# Mutating a nanobody against PaaI

The target is the bacterial phenylacetic acid degradation protein PaaI: MTVERVRDFIMARDTFAQHLGMSLDEVREGFARATMPVDDRHRNGVGLVHGGAIFALADLAFAAAANTSGVVSLSLTASISFLNAGRKGPLAAEAREISATKRIATYEVRVLDGEGTLLALCQATAYRKSHPIPEDDEEGKATS

The starting nanobody, numbered sequentially along its chain: EVQLVESGGGLVQAGGSLRLSCVASGILIRRSYMAWYRQPPGNERDWVATIISQYTSYADSVKGRFTVSRDNAKNTLYLQMNSLEPEDTATYYCWDFTNRIWGQGTLVTVSS

Structure prediction before any mutation:
């Protein structure tokens, strides 16, 4: 899957991200940045940014970065530490490939608020399968 | 290599206006995650404004007076400063959150 197709594919299908106003600002090989406004939809019961919204934004950036590999990639693990309370937006999550072997790629995801405060740090891994995602079969076999 | 160069600072009377520029090289500013900060004499750097994607955010002290924007063709970030007050006197810096790079700064002095 090409880098340009990664952004369009993900954003067209992720209705959860759409409901939260998330977008993918940049996607390039081994990197992605996702952004999200902060309004009442994103707040917890005490008025701070909901940890689930922070994680969802990190996960979107991770998924986009991981899918730039050109092969089927499956999420294996994600671990997030919440470092500071989130109060105002926009939020940005930047996912960056920090290490890769043939099968395993590891990403760091930083989530920042509009003042540059580091709200969360996430480490995530993806498993890379050895085969490409199949394309449409144009070999002309009759089907029905 | 990422570099950021600020310009447009100077001496201005209270109530005046200035436009600061931050020219970027080594990155494309069209989708960069950037901010303006300022450091008043003898004080810490304070956040002023952030731009990312279509979103902008402002410190309460500058809301309604300052506007951050970009020009993709010139690879330049701007800070339009109107209704300047003596408290706005500071060295102004642009910051790239993605690459964690500061510019060298441009001095703004607002006289009463």
């Amino acid at each position: 899957m090409t880098v340009e197709r990664v952004r369009d594919f993900i954003m067209a299908r992720d209705t959860f991200a759409q409901h939260l106003g998330m977008s993918l600002d940049e996607v390039r090989e081994g990197f992605a940045r996702a952004t999200m406004p902060v309004d009442d939809r994103h707040r917890n019961g005490v008025g701070l940014v909901h940890g689930g919204a922070i994680f969802a934004l990190a996960d979107l950036a991770f998924a986009a970065a991981a899918n730039t590999s050109g092969v089927v990639s499956l999420s294996l693990t994600a671990s997030i530490s919440f470092l500071n309370a989130g109060r105002k937006g926009p939020l940005a999550a930047e996912a960056r490939e920090i290490s890769a072997t043939k099968r395993i790629a590891t990403y760091e995801v930083r989530v920042l608020d509009g003042e540059g405060t580091l709200l969360a740090l996430c480490q995530a891994t993806a498993y890379r399968k050895s085969h490409p995602i199949p394309e449409d079969d144009e070999e002309g076999k009759a089907t029905s | 290599e990422v570099q950021l160069v600020e310009s447009g600072g100077g001496l201005v009377q209270a109530g005046g206006s200035l436009r600061l520029s931050c020219v970027a090289s080594g990155i494309l500013i069209r989708r960069s995650y950037m901010a303006w900060y300022r450091q008043p004499p003898g004080n810490e750097r304070d956040w002023v404004a952030t731009i990312i994607s279509q979103y902008t955010s402002y410190a309460d002290s500058v809301k309604g007076r300052f506007t951050v924007s970009r020009d993709n063709a010139k690879n330049t970030l701007y800070l339009q400063m109107n209704s300047l007050e003596p408290e706005d006197t500071a060295t102004y810096y642009c910051w790239d959150f993605t690459n964690r790079i500061w510019g060298q700064g441009t001095l703004v002095t607002v006289s009463s």

All structures and binding effects described here are computed predictions, not laboratory measurements.

## 1. Tyr33Phe

The binder's Tyr33, in CDR1, rests against the target's Arg33, Ala92 and Leu112 and hydrogen-bonds to the backbone of Asp113. Is Tyr33Phe predicted to harm or help the complex?

It helps greatly, and this mutant becomes the current lead. Phenylalanine gives up the hydrogen bond but keeps the packing, while the binder's Thr50 settles against the target's Gly114. This largely nonpolar patch probably suits a ring with no hydroxyl to bury.

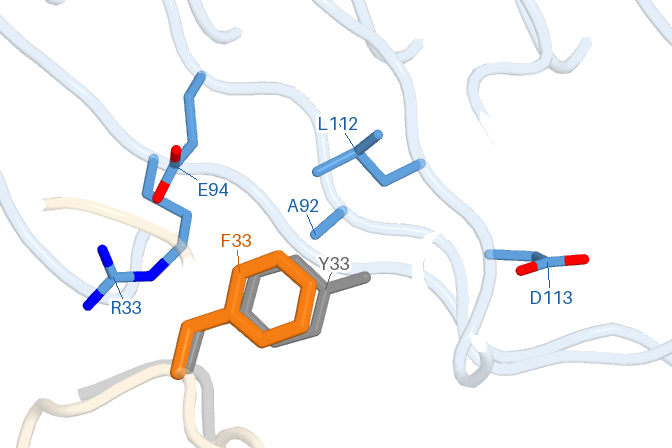
Tyr33Phe beside the target's Arg33, Ala92, Leu112 and Asp113, with the old side chain gray, the new one orange and target residues blue. Throughout, dashed lines are the polar contacts of just the one model drawn; the description keeps to bonds found in a majority of the models.

## 2. Phe33Met/Thr50Leu/Thr98Glu

Besides changing the new ring, this mutant replaces CDR2's Thr50, which hydrogen-bonds to the backbone of the target's Gly114, and CDR3's Thr98, which contacts the target's Phe31, Arg33, Glu94 and Arg96. Is Phe33Met/Thr50Leu/Thr98Glu likely to harm binding?

Yes, severely, and no reliable complex is predicted. Leucine cannot form a side-chain hydrogen bond, and glutamate could repel the target's Glu94, but the blame cannot be divided.

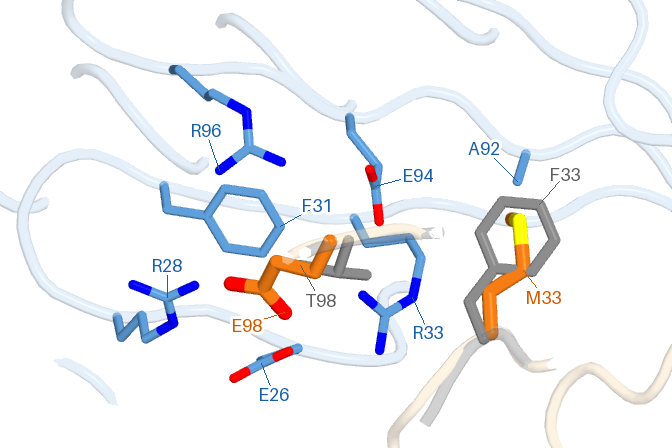
Phe33Met and Thr98Glu laid onto the lead's pose, near the target's Phe31, Arg33, Ala92 and Glu94.

## 3. Thr50Gln

The binder's Thr50 sits directly against Gly114 in a target loop. Might Thr50Gln alone make a weaker binder?

Yes, a much weaker one in the prediction, with no dependable placement on the target. Glutamine can still hydrogen-bond, so the likely trouble is its length in a spot so close to the target's backbone.

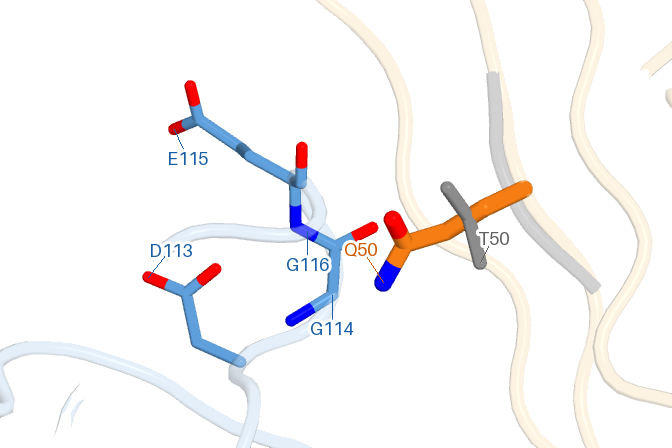
Thr50Gln laid onto the lead's pose, beside target residues Asp113 to Gly116.

## 4. Phe97Ser

In CDR3, Phe97 lies against the target's Gly116. Is the binder expected to be worse than the current lead after Phe97Ser?

Yes, far worse. Serine only grazes the target's Glu94 and Leu112. Glycine leaves its backbone exposed for a flat ring to cover, and serine is presumably too small for that job.

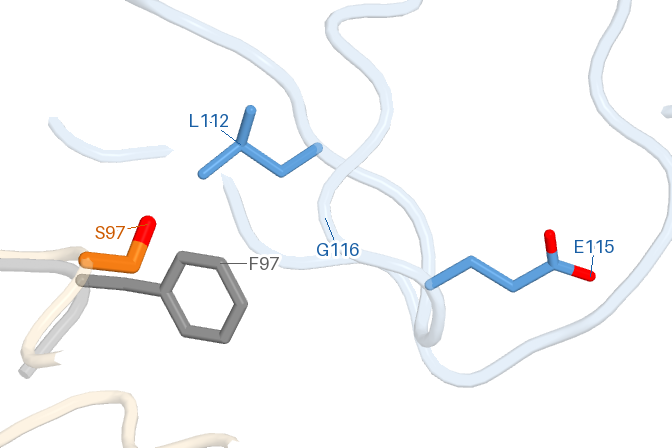
Phe97Ser with the target's Leu112, Glu115 and Gly116.

## 5. Arg31Leu/Thr50Ala/Tyr55Asp

CDR1's Arg31 makes a backbone hydrogen bond to the target's Arg33 and sits near the like charge of Arg7. In CDR2, Thr50 holds the target's Gly114, and Tyr55 leans on its Pro37 and Pro90. Any predicted binding penalty from Arg31Leu/Thr50Ala/Tyr55Asp?

Yes, a large one, and the docking becomes uncertain. Losing both a hydroxyl and a ring may outweigh any relief from charge repulsion.

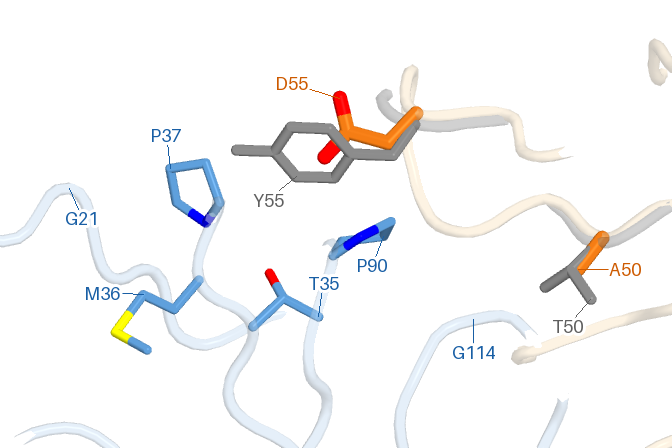
Tyr55Asp and Thr50Ala laid onto the lead's pose, near the target's Pro37, Pro90 and Gly114.

## 6. Ser53Tyr/Ser57Asp/Phe97Ile

Two CDR2 serines make only light contact: Ser53 with the target's Ser23, Asp25 and Thr35, and Ser57 with its Gly89, Pro90 and Gly114. The binder's Phe97 covers the target's Gly116. Does Ser53Tyr/Ser57Asp/Phe97Ile harm or help the modelled complex?

It does great harm, leaving no trustworthy binding arrangement. Removing the ring at 97 could matter, as it did before, but so could the added bulk or charge.

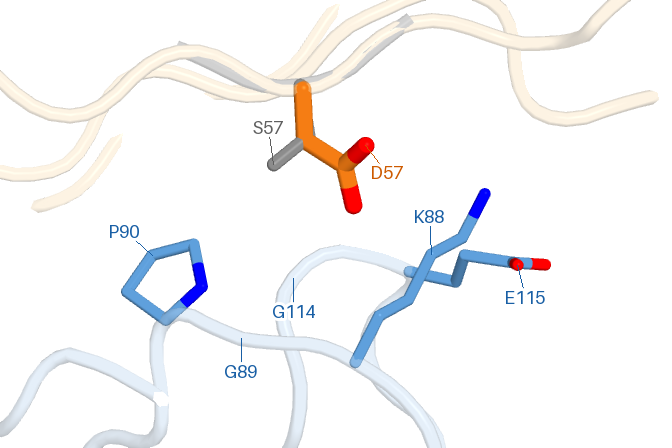
Ser57Asp laid onto the lead's pose, near the target's Gly89, Pro90 and Gly114.

## 7. Thr98Asn

The binder's Thr98 nestles against the target's Phe31 and Glu94, hydrogen-bonds to Arg33 and Glu94, and reaches Arg96 through a backbone hydrogen bond. Is Thr98Asn likely to hurt binding?

Yes, badly, and the prediction settles on no convincing complex. Threonine offers a hydroxyl and a methyl on one short branch, a combination that asparagine probably cannot imitate despite its similar size.

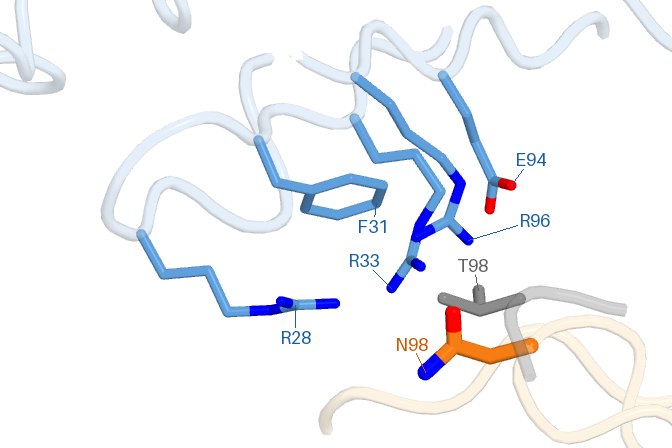
Thr98Asn among the target's Phe31, Arg33, Glu94 and Arg96.

## 8. Tyr55Gln

The ring of the binder's Tyr55 spans the target's Pro37 and Pro90. Would Tyr55Gln weaken the binder?

Yes, predicted binding is far weaker. Glutamine keeps the contact with Pro90 but loses Pro37. Prolines pair well with aromatic faces, and a narrow polar chain seems a poor substitute.

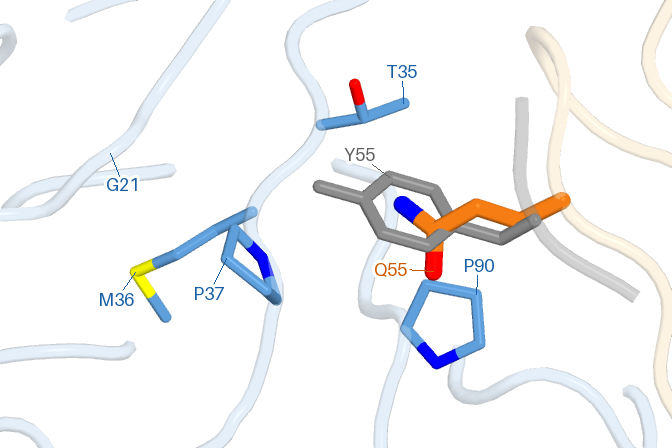
Tyr55Gln with the target's Pro37 and Pro90.

## 9. Thr50Phe/Tyr55Thr/Arg100Ser

The binder's Thr50 and Tyr55 meet the target's Gly114 and proline pair, while CDR3's Arg100 lies near another positive charge, the target's Arg110. Is Thr50Phe/Tyr55Thr/Arg100Ser expected to bind worse than the current lead?

Yes, much worse, with no well-defined docking. Crowding at 50 or the missing ring at 55 could mask any benefit of removing the charge.

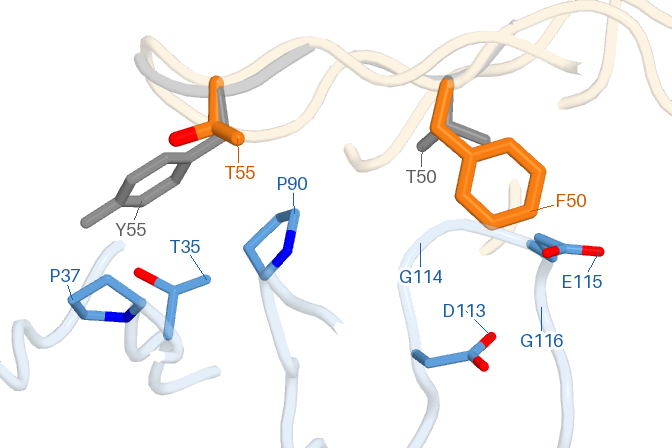
Tyr55Thr and Thr50Phe laid onto the lead's pose, near the target's Pro37, Pro90 and Gly114.

## 10. Phe33Val

The binder's Phe33 covers the target's Arg33, Ala92 and Leu112. Any predicted penalty from Phe33Val?

Yes, a heavy one. Valine retains Arg33 and Leu112 but no longer reaches Ala92. The binder's Ile52 trades the target's Thr35 for Ala92, and its Arg31 gains a salt bridge with the target's Glu26. Meanwhile, the binder's Tyr37 loses a hydrogen bond to the target's Glu115 backbone, and Thr50 loses its packing against Gly114. The ring's size apparently helps seat the whole interface.

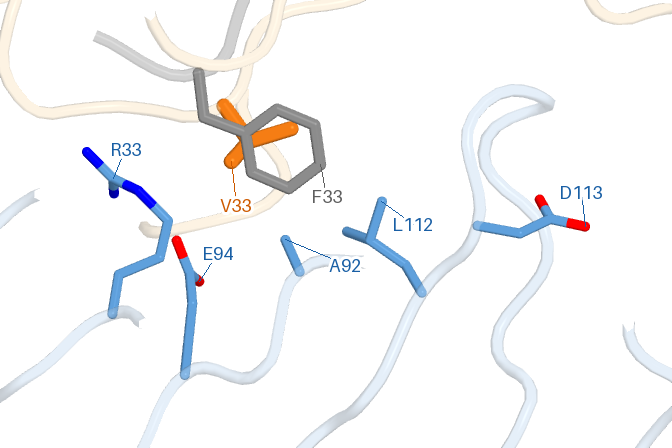
Phe33Val with the target's Arg33, Ala92 and Leu112.

## 11. Arg31Gln/Thr50Asn/Tyr55Trp

The binder's Arg31 lies near the target's Arg7, Thr50 against its Gly114, and Tyr55 over its prolines. Is Arg31Gln/Thr50Asn/Tyr55Trp predicted to be harmful or helpful?

Very harmful, and the binder's position becomes unclear. Keeping 50 polar and 55 aromatic is not enough in this combination, perhaps because their shapes matter too.

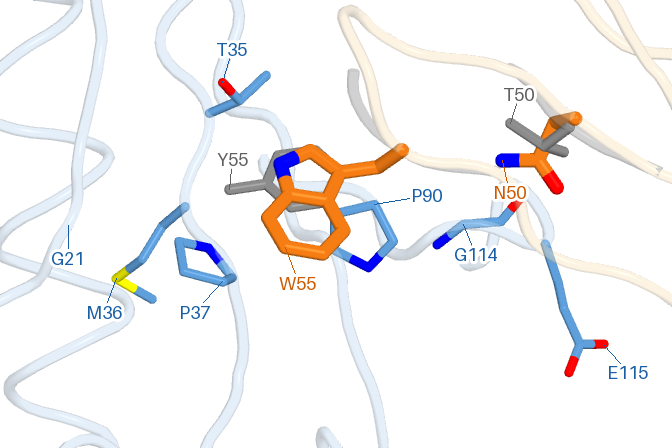
Tyr55Trp and Thr50Asn laid onto the lead's pose, near the target's Pro37, Pro90 and Gly114.

## 12. Arg31Thr/Ile52Val/Arg100Glu

The binder's Arg31 and Arg100 sit near the target's Arg7 and Arg110, respectively, and CDR2's Ile52 touches the target's Arg33 and Thr35. Is Arg31Thr/Ile52Val/Arg100Glu likely to harm binding?

No, it is likely beneficial, and all three mutations join Phe33 in the current lead. Thr31 keeps the backbone hydrogen bond to the target's Arg33 without the repulsion, and Glu100 forms a salt bridge with the target's Arg110. Val52 now meets the target's Thr35 and Pro90, and the binder's Ser53 also closes in on Thr35. Better charge matching is a plausible reason, though no mutation can take the credit alone.

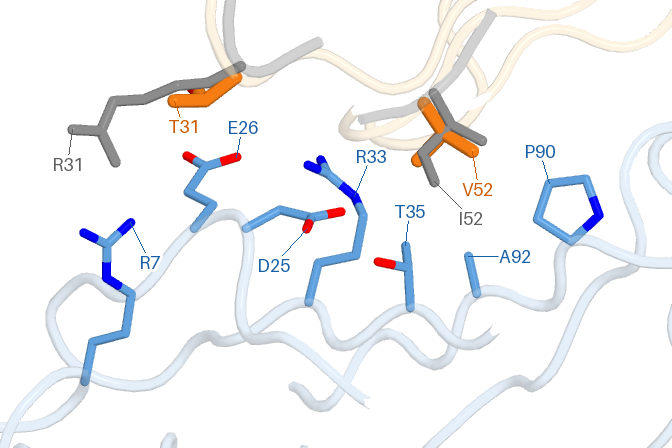
Ile52Val and Arg31Thr with the target's Arg7, Arg33, Thr35 and Pro90.

## 13. Thr50Ser/Ser53Lys/Tyr55Phe

In CDR2, Thr50 holds the target's Gly114, Ser53 hydrogen-bonds to its Asp25 and touches Thr35, and Tyr55 covers its prolines. Might Thr50Ser/Ser53Lys/Tyr55Phe make a weaker binder?

Yes, far weaker by prediction, with no credible bound structure. Lysine may be too long despite complementing the target's Asp25, or the methyl lost at 50 or the hydroxyl lost at 55 may matter.

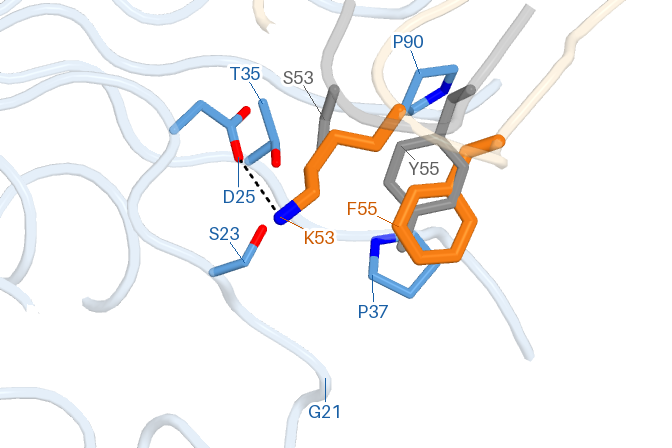
Tyr55Phe and Ser53Lys near the target's Asp25, Thr35, Pro37 and Pro90.

## 14. Leu28Thr

CDR1's Leu28 has no consistent contact with the target. Is Leu28Thr expected to bind worse than the current lead?

Yes, it is worse, although threonine makes no lasting contact either. The binder's Thr31 gains contacts with the target's Asp25 and Arg33, and Phe33 shifts from the target's Arg33 to Asp113. The binder's Trp47 loses its hydrogen bond to the target's Gly114, and Ser53 slips off Thr35. Direct contacts at 28 cannot explain this, but leucine may support the shape of CDR1.

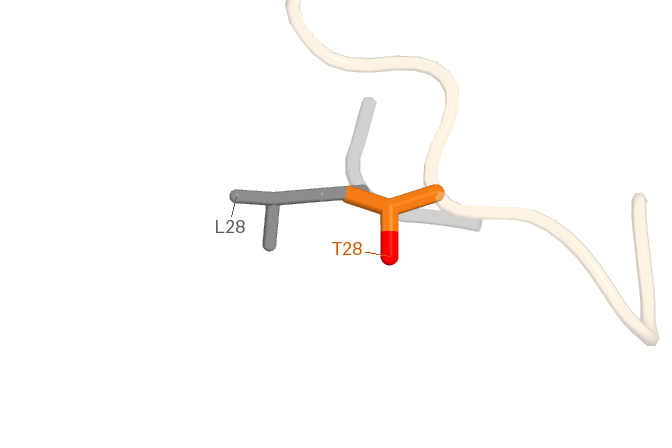
Leu28Thr, with no target residue close enough to draw.

## 15. Ser32Arg/Thr50Asp/Phe97Asn

CDR1's Ser32 brushes the target's Arg33, while the binder's Thr50 and Phe97 flank the target's Gly114–Gly116 loop. Any predicted penalty from Ser32Arg/Thr50Asp/Phe97Asn?

Yes, a steep one, and no dependable complex emerges. The new arginine could repel the target's Arg33, and both other positions have already proved sensitive alone.

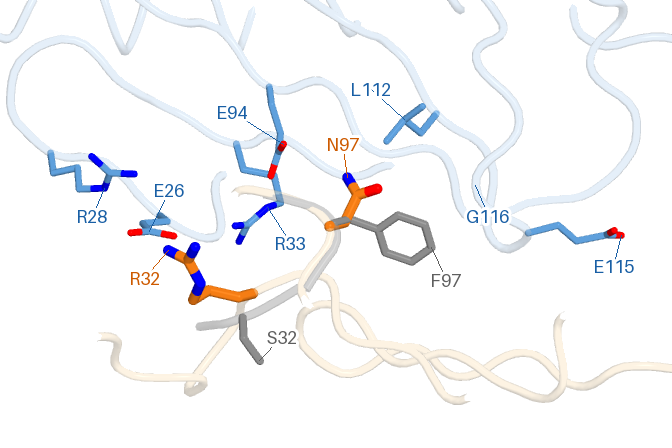
Phe97Asn and Ser32Arg laid onto the lead's pose, near the target's Arg33, Leu112 and Gly116.

## What the predictions favor

The best design is mutant 12, which carries Arg31Thr/Tyr33Phe/Ile52Val/Arg100Glu and is confidently modelled, with far better predicted binding than the start: EVQLVESGGGLVQAGGSLRLSCVASGILIRTSFMAWYRQPPGNERDWVATIVSQYTSYADSVKGRFTVSRDNAKNTLYLQMNSLEPEDTATYYCWDFTNEIWGQGTLVTVSS

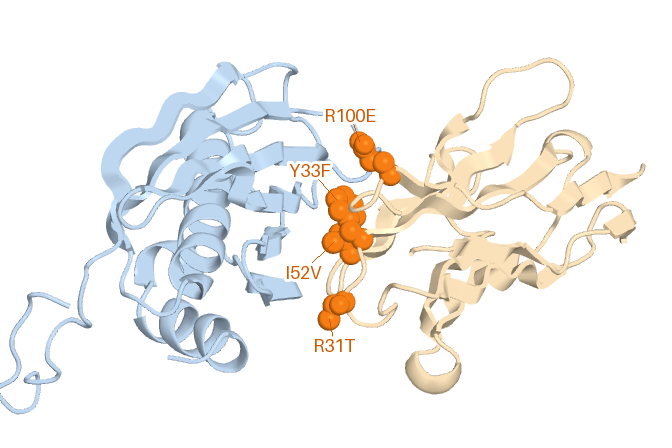
The final complex, with the target pale blue, the binder pale orange and side chains that differ from the start as orange spheres.

The predictions favor aromatic rings at three binder positions: Phe33 over the target's Arg33, Ala92 and Leu112, Tyr55 across its Pro37 and Pro90, and Phe97 against its Gly116. They also favor short, branched threonines at 50, beside the target's Gly114, and at 98, among its Phe31, Arg33 and Glu94. The binder's framework residues Tyr37 and Trp47, never mutated here, add hydrogen bonds to the backbone of the target's Gly114–Glu115 loop.

Neutral Thr31 and acidic Glu100 appear to suit the nearby target arginines, though they were tested only together with Val52. The changes to avoid are shrinking the rings, replacing either threonine at 50 or 98, and assuming that a residue with no target contact, such as the binder's Leu28, is free to vary.